# Mutating a minibinder against thioredoxin

The starting design is a helical minibinder of 63 residues, set against a thioredoxin from Actinomycetota.

Target sequence: MDVKTEDFQRAVIERSHELPVVVDFWAAWCAPCRMLGPALEGEAAKREGLLELVKLDVDAEPEIAARYGIQSIPTVVAFRDGEPLTGFIGARPPRAVGEFFDEHVVEQARGVGPAAAVDSDATVMEVSL

Starting binder: SDELYDFYREQFEEMEKQGDLEIFREFVLDYYEDLLDEHGLSEDHPDVIRFKELLEETEAKLQ

Predicted structure:
Amino acid sequence: MDVKTEDFQRAVIERSHELPVVVDFWAAWCAPCRMLGPALEGEAAKREGLLELVKLDVDAEPEIAARYGIQSIPTVVAFRDGEPLTGFIGARPPRAVGEFFDEHVVEQARGVGPAAAVDSDATVMEVSL
Amino acid sequence: SDELYDFYREQFEEMEKQGDLEIFREFVLDYYEDLLDEHGLSEDHPDVIRFKELLEETEAKLQ
């Protein structure tokens, strides 16, 4: 689902109180983004009801990208309870996306406090407000 | 399918231009293995052959 600035509060921030919302920050000119999108969609479909995936075109919606300090794409940020929980920068193939979803989105959202940092040895970045 | 292969071929060209073939290789390898493991296709299947060729072509450009 493509999210616009006007929907971000409802579709991401408010929704993330019910389950994690994963945001794919992308642009049409970005070839790695175009590979990552289908990988995210396929792996999210396998986990229906455990997370939601939305897409945000940084060229169409620069205000949100600026708010979260998005400086390179693709960037993926998972939101929980209205705040960034975890994320990663750069494209990853489906298997690695699935592992990220399981270890860092689904597991962290179930009972682990918000904003829990991921292992610094991973390609996953902690996202600060 | 032919649509997915055409997509990968298009992305091969685009990701080469952007200097991203190392990332592209990871995607091709992942799908090639998926064809064998999850789809249960043999090494002789046309899809397996052409994605293996794409993987080899990608690796050759990274040498």

The binder's first two helices make the interface. From helix 1, Phe7, Tyr8, Gln11 and Met15 gather around the target's Met35, while Gln18 hydrogen-bonds to the backbone of target Trp29 and Ala31. From helix 2, Asp20 rests on target Pro32, Phe24 joins the group around Met35, and Phe27 reaches from there to the target's Ala91–Pro94 stretch. Further along, the binder's Glu26 touches target Pro93, and its Asp30 and Glu33 form salt bridges with target Arg95.

All structures and changes in binding described here come from computation, and none has been checked by experiment. Each design mutates the template, meaning the best design so far, and is compared with it.

## Design 1: L4E, M15N and K17D

Together, these helix 1 mutations are predicted to destabilize the complex. Binder positions 4 and 17 have no steady target contact before or after. Met15, however, lies across the target's Ala31, Pro32 and Met35, and the shorter, polar asparagine only grazes Ala31. The binder's Ile23 picks up target Pro32, but its Gln18 loses the backbone hydrogen bonds. M15N is the likeliest cause, though it is not tested alone.

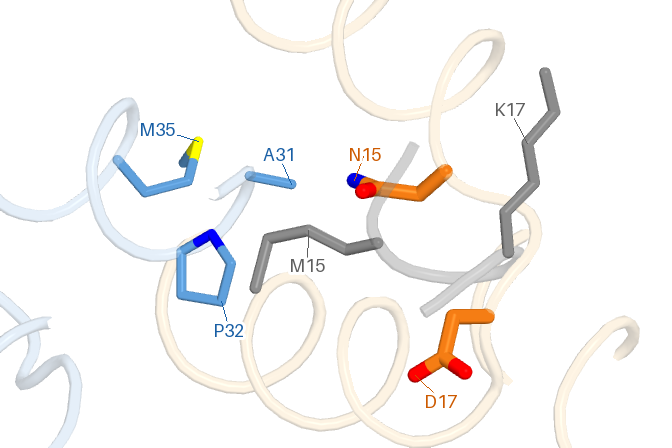
M15N and K17D near target Ala31, Pro32 and Met35, with old side chains in gray, new ones in orange and target residues in blue. Here and below, any dashes link polar atoms that lie close in one sampled model; the description keeps to bonds found in a majority of the models.

## Design 2: F27W

This helix 2 mutation is predicted to destabilize the complex severely. The binder's Phe27 nestles among target Met35, Leu36 and Ala91 through Pro94. With tryptophan, no reliable binding arrangement emerges, so there are no new contacts to inspect. The larger ring system may simply not fit.

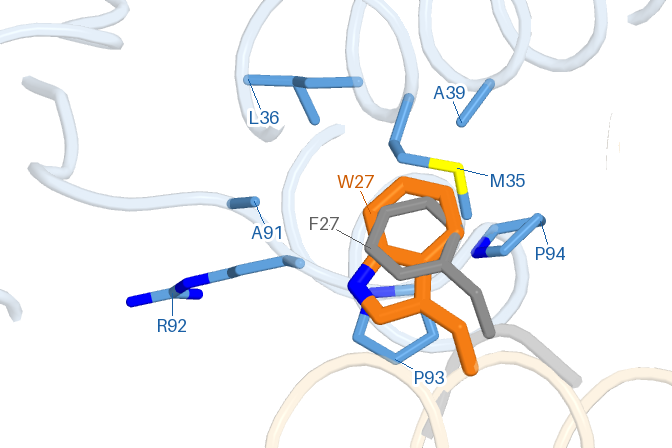
F27W among target Met35, Leu36, Ala39 and Ala91 through Pro94.

## Design 3: S42D

S42D is predicted to leave the stability of the complex about the same. The position lies in a binder loop, where neither serine nor aspartate makes lasting contact with the target. The starting design remains the template.

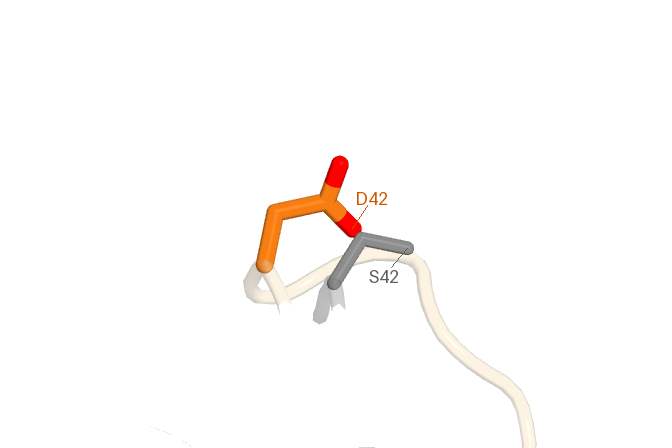
S42D, with no target residue near enough to be drawn.

## Design 4: F7M

Methionine at this helix 1 position is predicted to destabilize the complex. The binder's Phe7 leans on target Met35, a contact that its replacement does not hold. Both side chains are hydrophobic, so the broad, rigid shape of the ring probably matters.

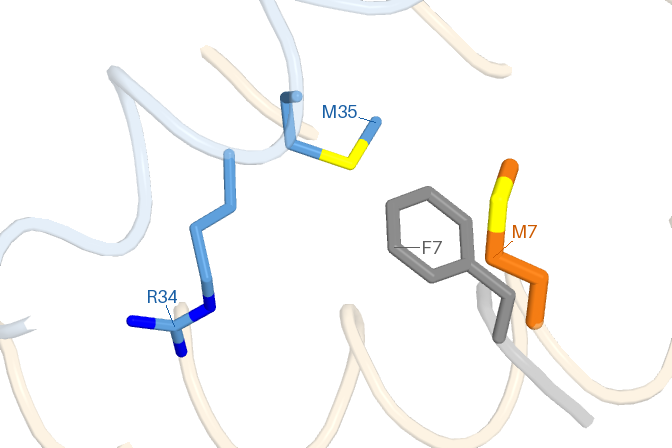
F7M beside target Arg34 and Met35.

## Design 5: Q11E, F24L and R50K

The combination is predicted to destabilize the complex. The binder's Glu11 keeps glutamine's contact with target Met35 and adds a salt bridge to target Arg34. Meanwhile, binder Leu24 loses phenylalanine's hold on Met35, and Gln18 gives up its hydrogen bond to target Ala31. Position 50, in helix 3, stays off the interface. A new salt bridge evidently does not guarantee a better design.

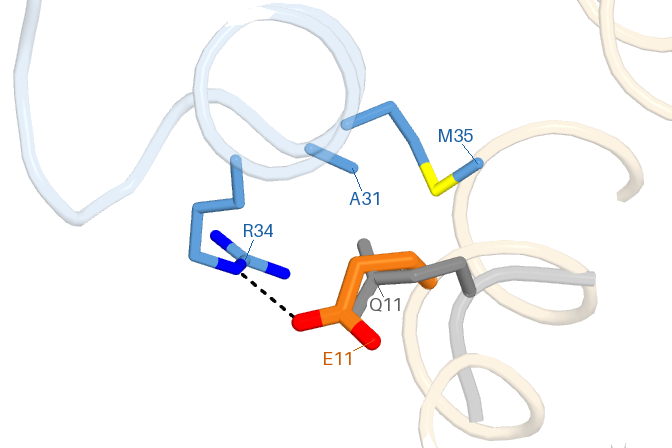
Q11E beside target Ala31, Arg34 and Met35.

## Design 6: E3A and D34T

This pair is predicted to stabilize the complex. Binder position 3, in helix 1, has no steady target contact, and position 34, in helix 2, only brushes target Arg95 as either residue. The contacts do not explain the gain or show which mutation supplies it. Both carry forward in the new template.

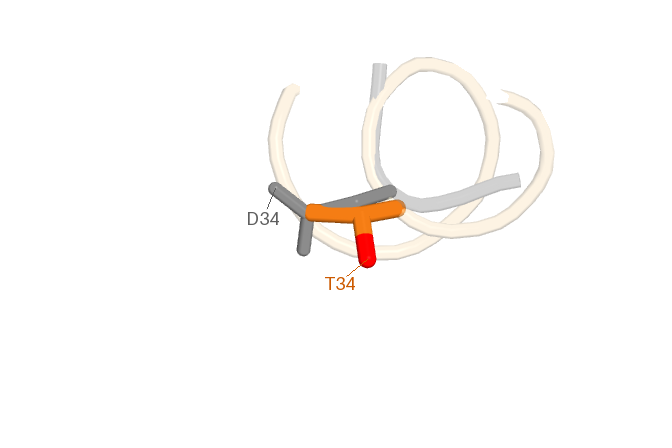
D34T, with no target residue close enough to appear.

## Design 7: Q11M

Q11M is predicted to stabilize the complex. Where the binder's glutamine touches just target Met35, methionine also reaches Ala31 and Arg34, and neighboring binder Glu10 gains a salt bridge to that arginine. A flexible, nonpolar side chain plausibly covers this patch more fully. This design becomes the template.

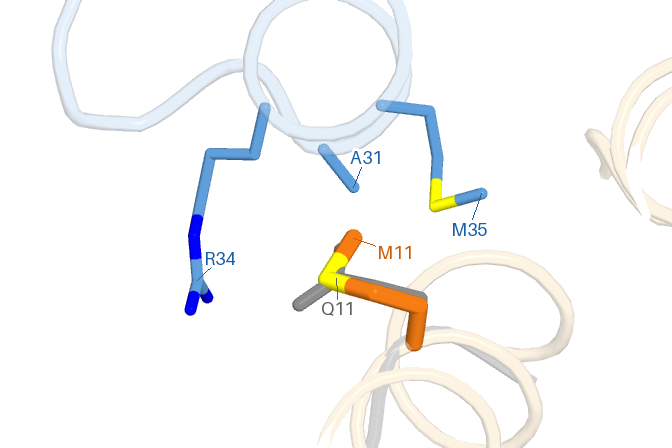
Q11M beside target Ala31, Arg34 and Met35.

## Design 8: Y5F, M11Q and Y31G

These mutations are predicted to stabilize the complex, and the template takes on all three. Back as glutamine, binder position 11 touches only target Met35. The binder also loses Glu10's salt bridge, Glu26's contact with target Pro93 and Phe27's with target Leu36, while its Phe7 gains target Pro38.

Binder positions 5 and 31, in helices 1 and 2, have no steady target contact in either form. Yet they are all that separates this design from design 6, so Y5F and Y31G appear to help as a pair, perhaps by changing how the helices settle. Nothing here shows that the return to glutamine helps.

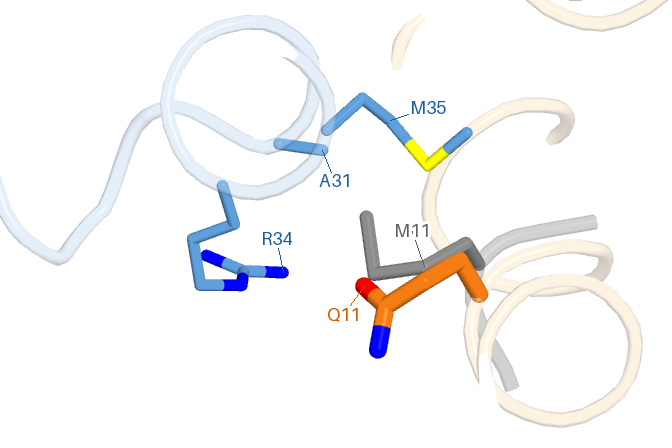
M11Q beside target Ala31, Arg34 and Met35.

## Design 9: F24I

A large destabilization of the complex is predicted for F24I. Isoleucine still touches target Met35 from helix 2, and binder Ile23 gains target Pro32. However, binder Gln18 loses its hydrogen bonds to target Trp29 and Ala31, along with its packing on Ala31. The phenyl ring may help position the binder so that Gln18 can reach.

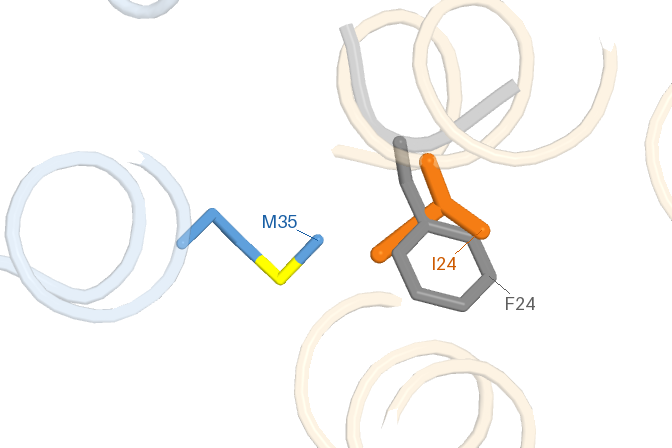
F24I next to target Met35.

## Design 10: I23V

The predicted stability of the complex is essentially unchanged by I23V. The binder's Ile23, in helix 2, skims target Ala91, whereas valine settles against it, and binder Glu26 regains target Pro93. These added contacts bring no clear benefit, so the template keeps isoleucine.

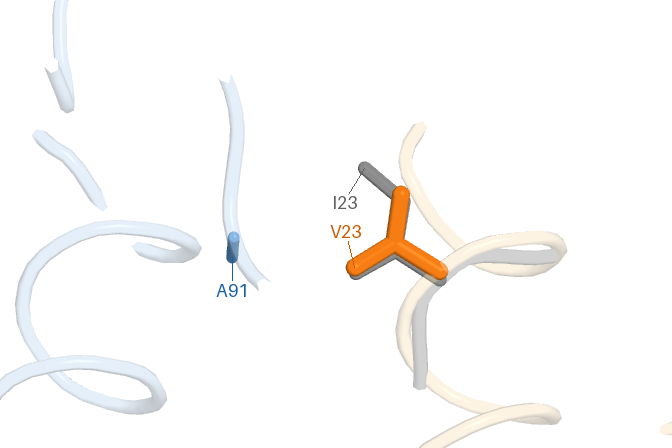
I23V next to target Ala91.

## Design 11: M15P, D20F and F27L

This set is predicted to destabilize the complex greatly. In the template, binder Met15 and Asp20 share target Pro32, and Phe27 spans target Met35 and Ala91 through Pro94. The variant has no dependable docked structure. Proline can disrupt a helix, phenylalanine is much bulkier than aspartate, and leucine offers less surface than a phenyl ring, so any of the three could contribute.

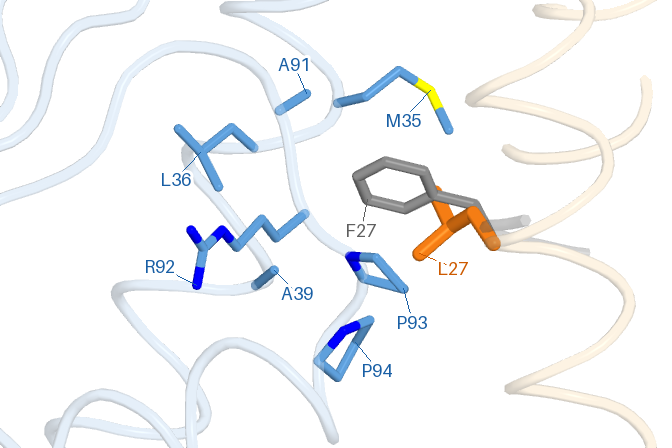
F27L, with the variant laid onto the template's pose, among target Met35, Leu36, Ala39 and Ala91 through Pro94.

## Design 12: E10K, M15N and F24L

The trio is predicted to destabilize the complex. Binder position 10 has no steady target contact with either charge. Asn15 again only grazes target Ala31, though Leu24 this time keeps hold of target Met35. The binder gains Ile23 contacts with target Pro32 and Met35 and a Thr34 hydrogen bond to target Arg95, but loses Tyr8's packing on Met35 and Gln18's backbone hydrogen bonds. The echo of design 1 suggests that Met15 helps keep Gln18 in place.

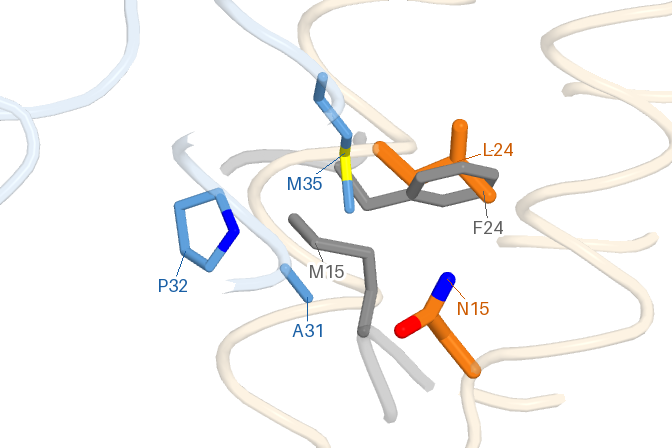
M15N and F24L near target Ala31, Pro32 and Met35.

## Design 13: F7M and E33V

Making these two mutations is predicted to destabilize the complex. The binder's Met7 retains target Pro38 but lets go of Met35, consistent with design 4. On helix 2, valine cannot reproduce Glu33's salt bridge to target Arg95, and binder Asp30 loses its own bridge too. Either end of the interface could account for the decline.

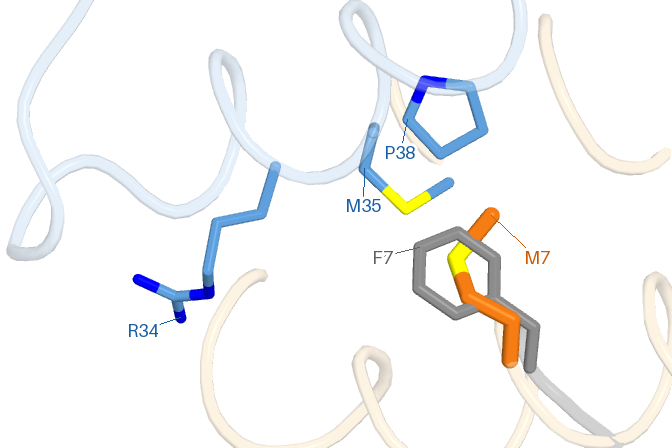
F7M near target Arg34, Met35 and Pro38.

## Design 14: Q11F, Q18Y and E33G

Here the mutations are predicted to destabilize the complex sharply. The binder's Phe11 adds target Arg34 to its Met35 contact, and binder Glu14 pairs with that arginine. But Tyr18 hardly meets target Ala31 and lacks glutamine's hydrogen bonds, Gly33 has no charge to offer target Arg95, and binder Asp20 leaves target Pro32. The lost polar anchors probably outweigh the added contacts.

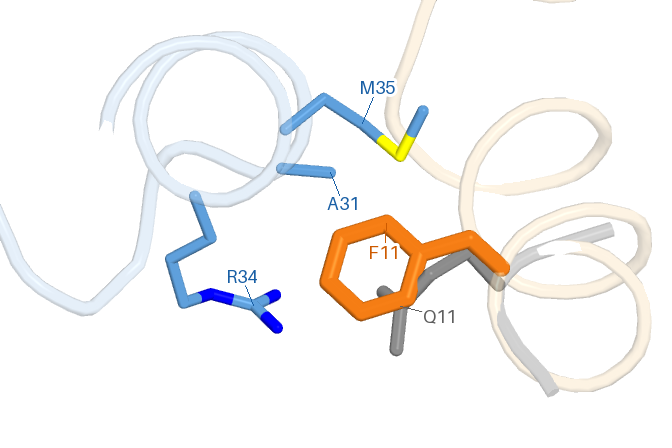
Q11F, with the old binder laid onto the new pose, beside target Ala31, Arg34 and Met35.

## Design 15: Q11E and M15A

This helix 1 pair is predicted to destabilize the complex strongly. The binder's Glu11 stays on target Met35, and its Glu14 gains a salt bridge to target Arg34. Ala15, however, holds none of methionine's contacts with target Ala31, Pro32 and Met35. Binder Phe7 and Tyr8 also slip off Met35, and Gln18 stops packing on Ala31. Removing the long side chain seems to loosen the whole helix, although Q11E may share the blame.

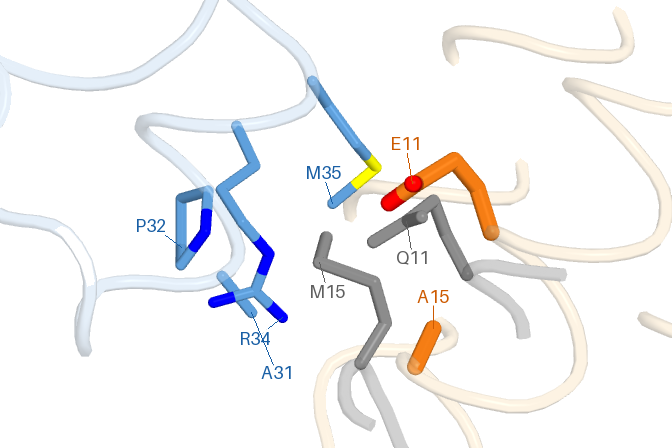
Q11E and M15A near target Ala31, Pro32, Arg34 and Met35.

## Design 16: D37E

D37E is predicted to neither stabilize nor destabilize the complex appreciably. In the template, the binder's Asp37 forms a salt bridge from helix 2 to target Arg95, and glutamate preserves it. This position seems to tolerate either length of acid. The template keeps aspartate.

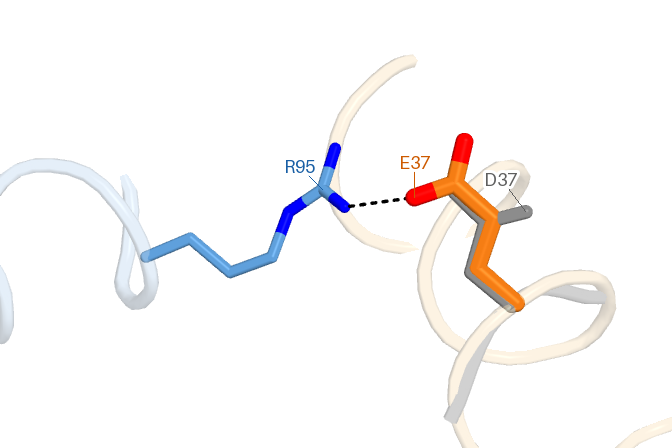
D37E next to target Arg95.

## Design 17: D30R

This charge reversal in helix 2 is predicted to destabilize the complex heavily. The binder's Asp30 sits against target Pro93 and Arg95, hydrogen-bonds to the Arg95 backbone and forms a salt bridge with its side chain. With arginine, the binder finds no convincing placement. A long, positive side chain would be expected to crowd the site and repel Arg95.

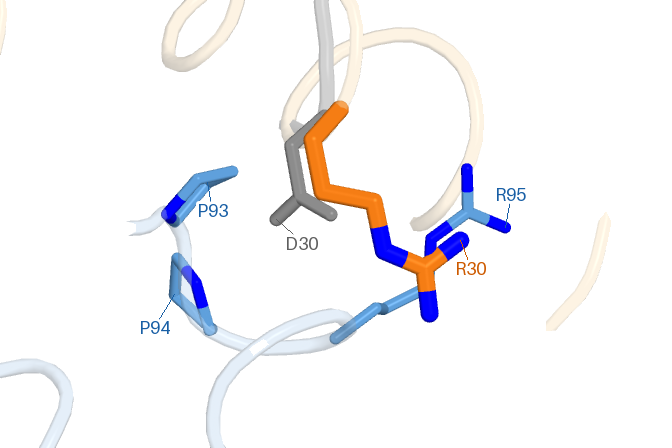
D30R, with the variant laid onto the template's pose, near target Pro93, Pro94 and Arg95.

## Design 18: Q18K and D30E

The prediction for this pair is a large destabilization of the complex. The binder's Lys18 keeps none of glutamine's contacts with target Trp29 and Ala31. Glu30 retains the packing and backbone hydrogen bond at target Arg95 and adds Pro94, but lacks the salt bridge. Binder Asp37 loses its bridge as well, and Phe7 leaves target Pro38. Side-chain length may matter at position 30, but its effect cannot be separated from that of Q18K.

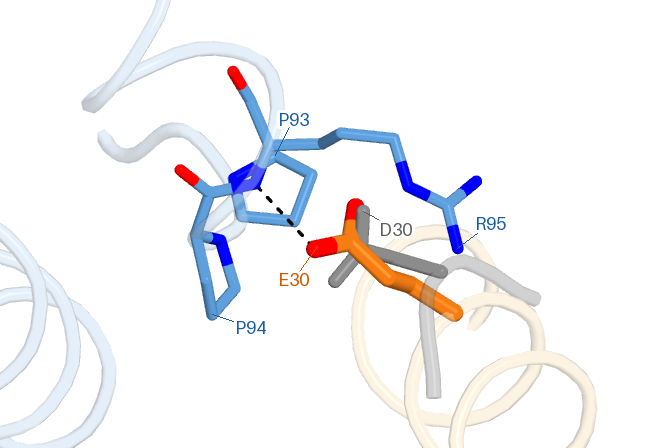
D30E near target Pro93, Pro94 and Arg95.

## Design 19: E14S, D30T and D37K

These three are predicted to destabilize the complex drastically. In the template, binder Glu14 lightly touches target Ala31 and Arg34 from helix 1, while Asp30 and Asp37 pair with target Arg95. No trustworthy arrangement is found for the variant. Neutralizing one of those aspartates and reversing the other's charge probably undoes the attraction to Arg95, though no mutation is isolated.

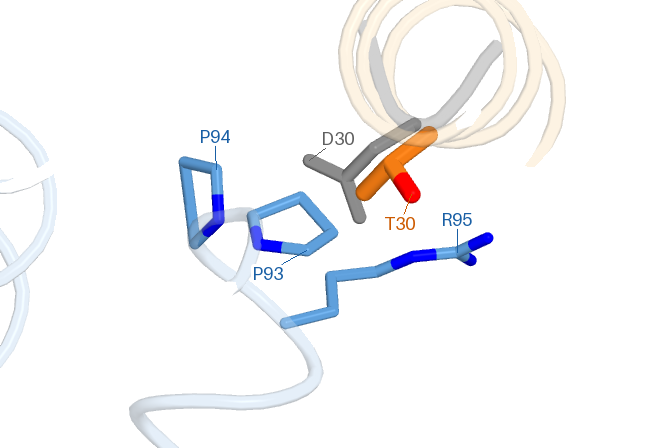
D30T, with the variant laid onto the template's pose, near target Pro93, Pro94 and Arg95.

## The final design

The best design overall is design 8, which carries E3A, Y5F, Y31G and D34T, with position 11 back at glutamine. It is predicted to form a far more stable complex than the starting binder, and its interface is modelled with confidence.

Final binder: SDALFDFYREQFEEMEKQGDLEIFREFVLDGYETLLDEHGLSEDHPDVIRFKELLEETEAKLQ

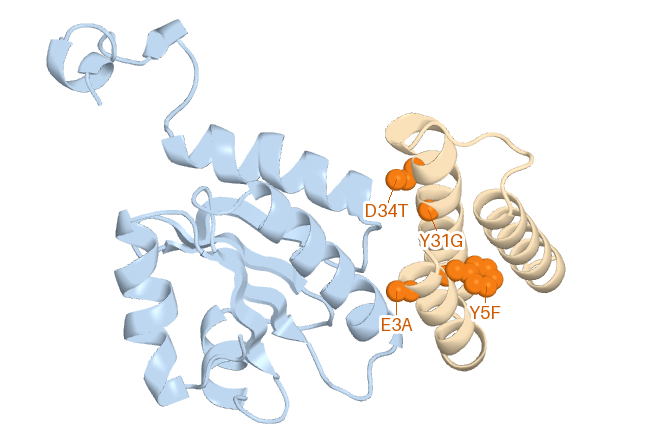
The final complex, with the target in pale blue, the binder in pale orange and side chains that differ from the start as orange spheres.

## What this target wants

The predictions favor a snug, largely hydrophobic cover over target Met35 and its neighbors. On the binder, that means phenylalanine at positions 7, 24 and 27, a long nonpolar side chain such as methionine at 15, and support from Tyr8. Position 11 accommodates glutamine, though methionine is favored in the direct comparison.

They also favor a polar anchor at each end. Binder Gln18 reaches the backbone of target Trp29 and Ala31, with Asp20 close by on target Pro32. Target Arg95 draws a group of binder acids: aspartate at 30, glutamate at 33, and either at 37.

The changes to avoid, by these predictions, are enlarging Phe27, trading the rings at 7 or 24 for aliphatic side chains, shortening Met15, displacing Gln18 and putting positive charge opposite target Arg95. A salt bridge to target Arg34 does not appear to compensate for lost anchors or packing. Positions at or beyond the edge of the interface deserve attention too, since all the mutations that the final design retains lie there.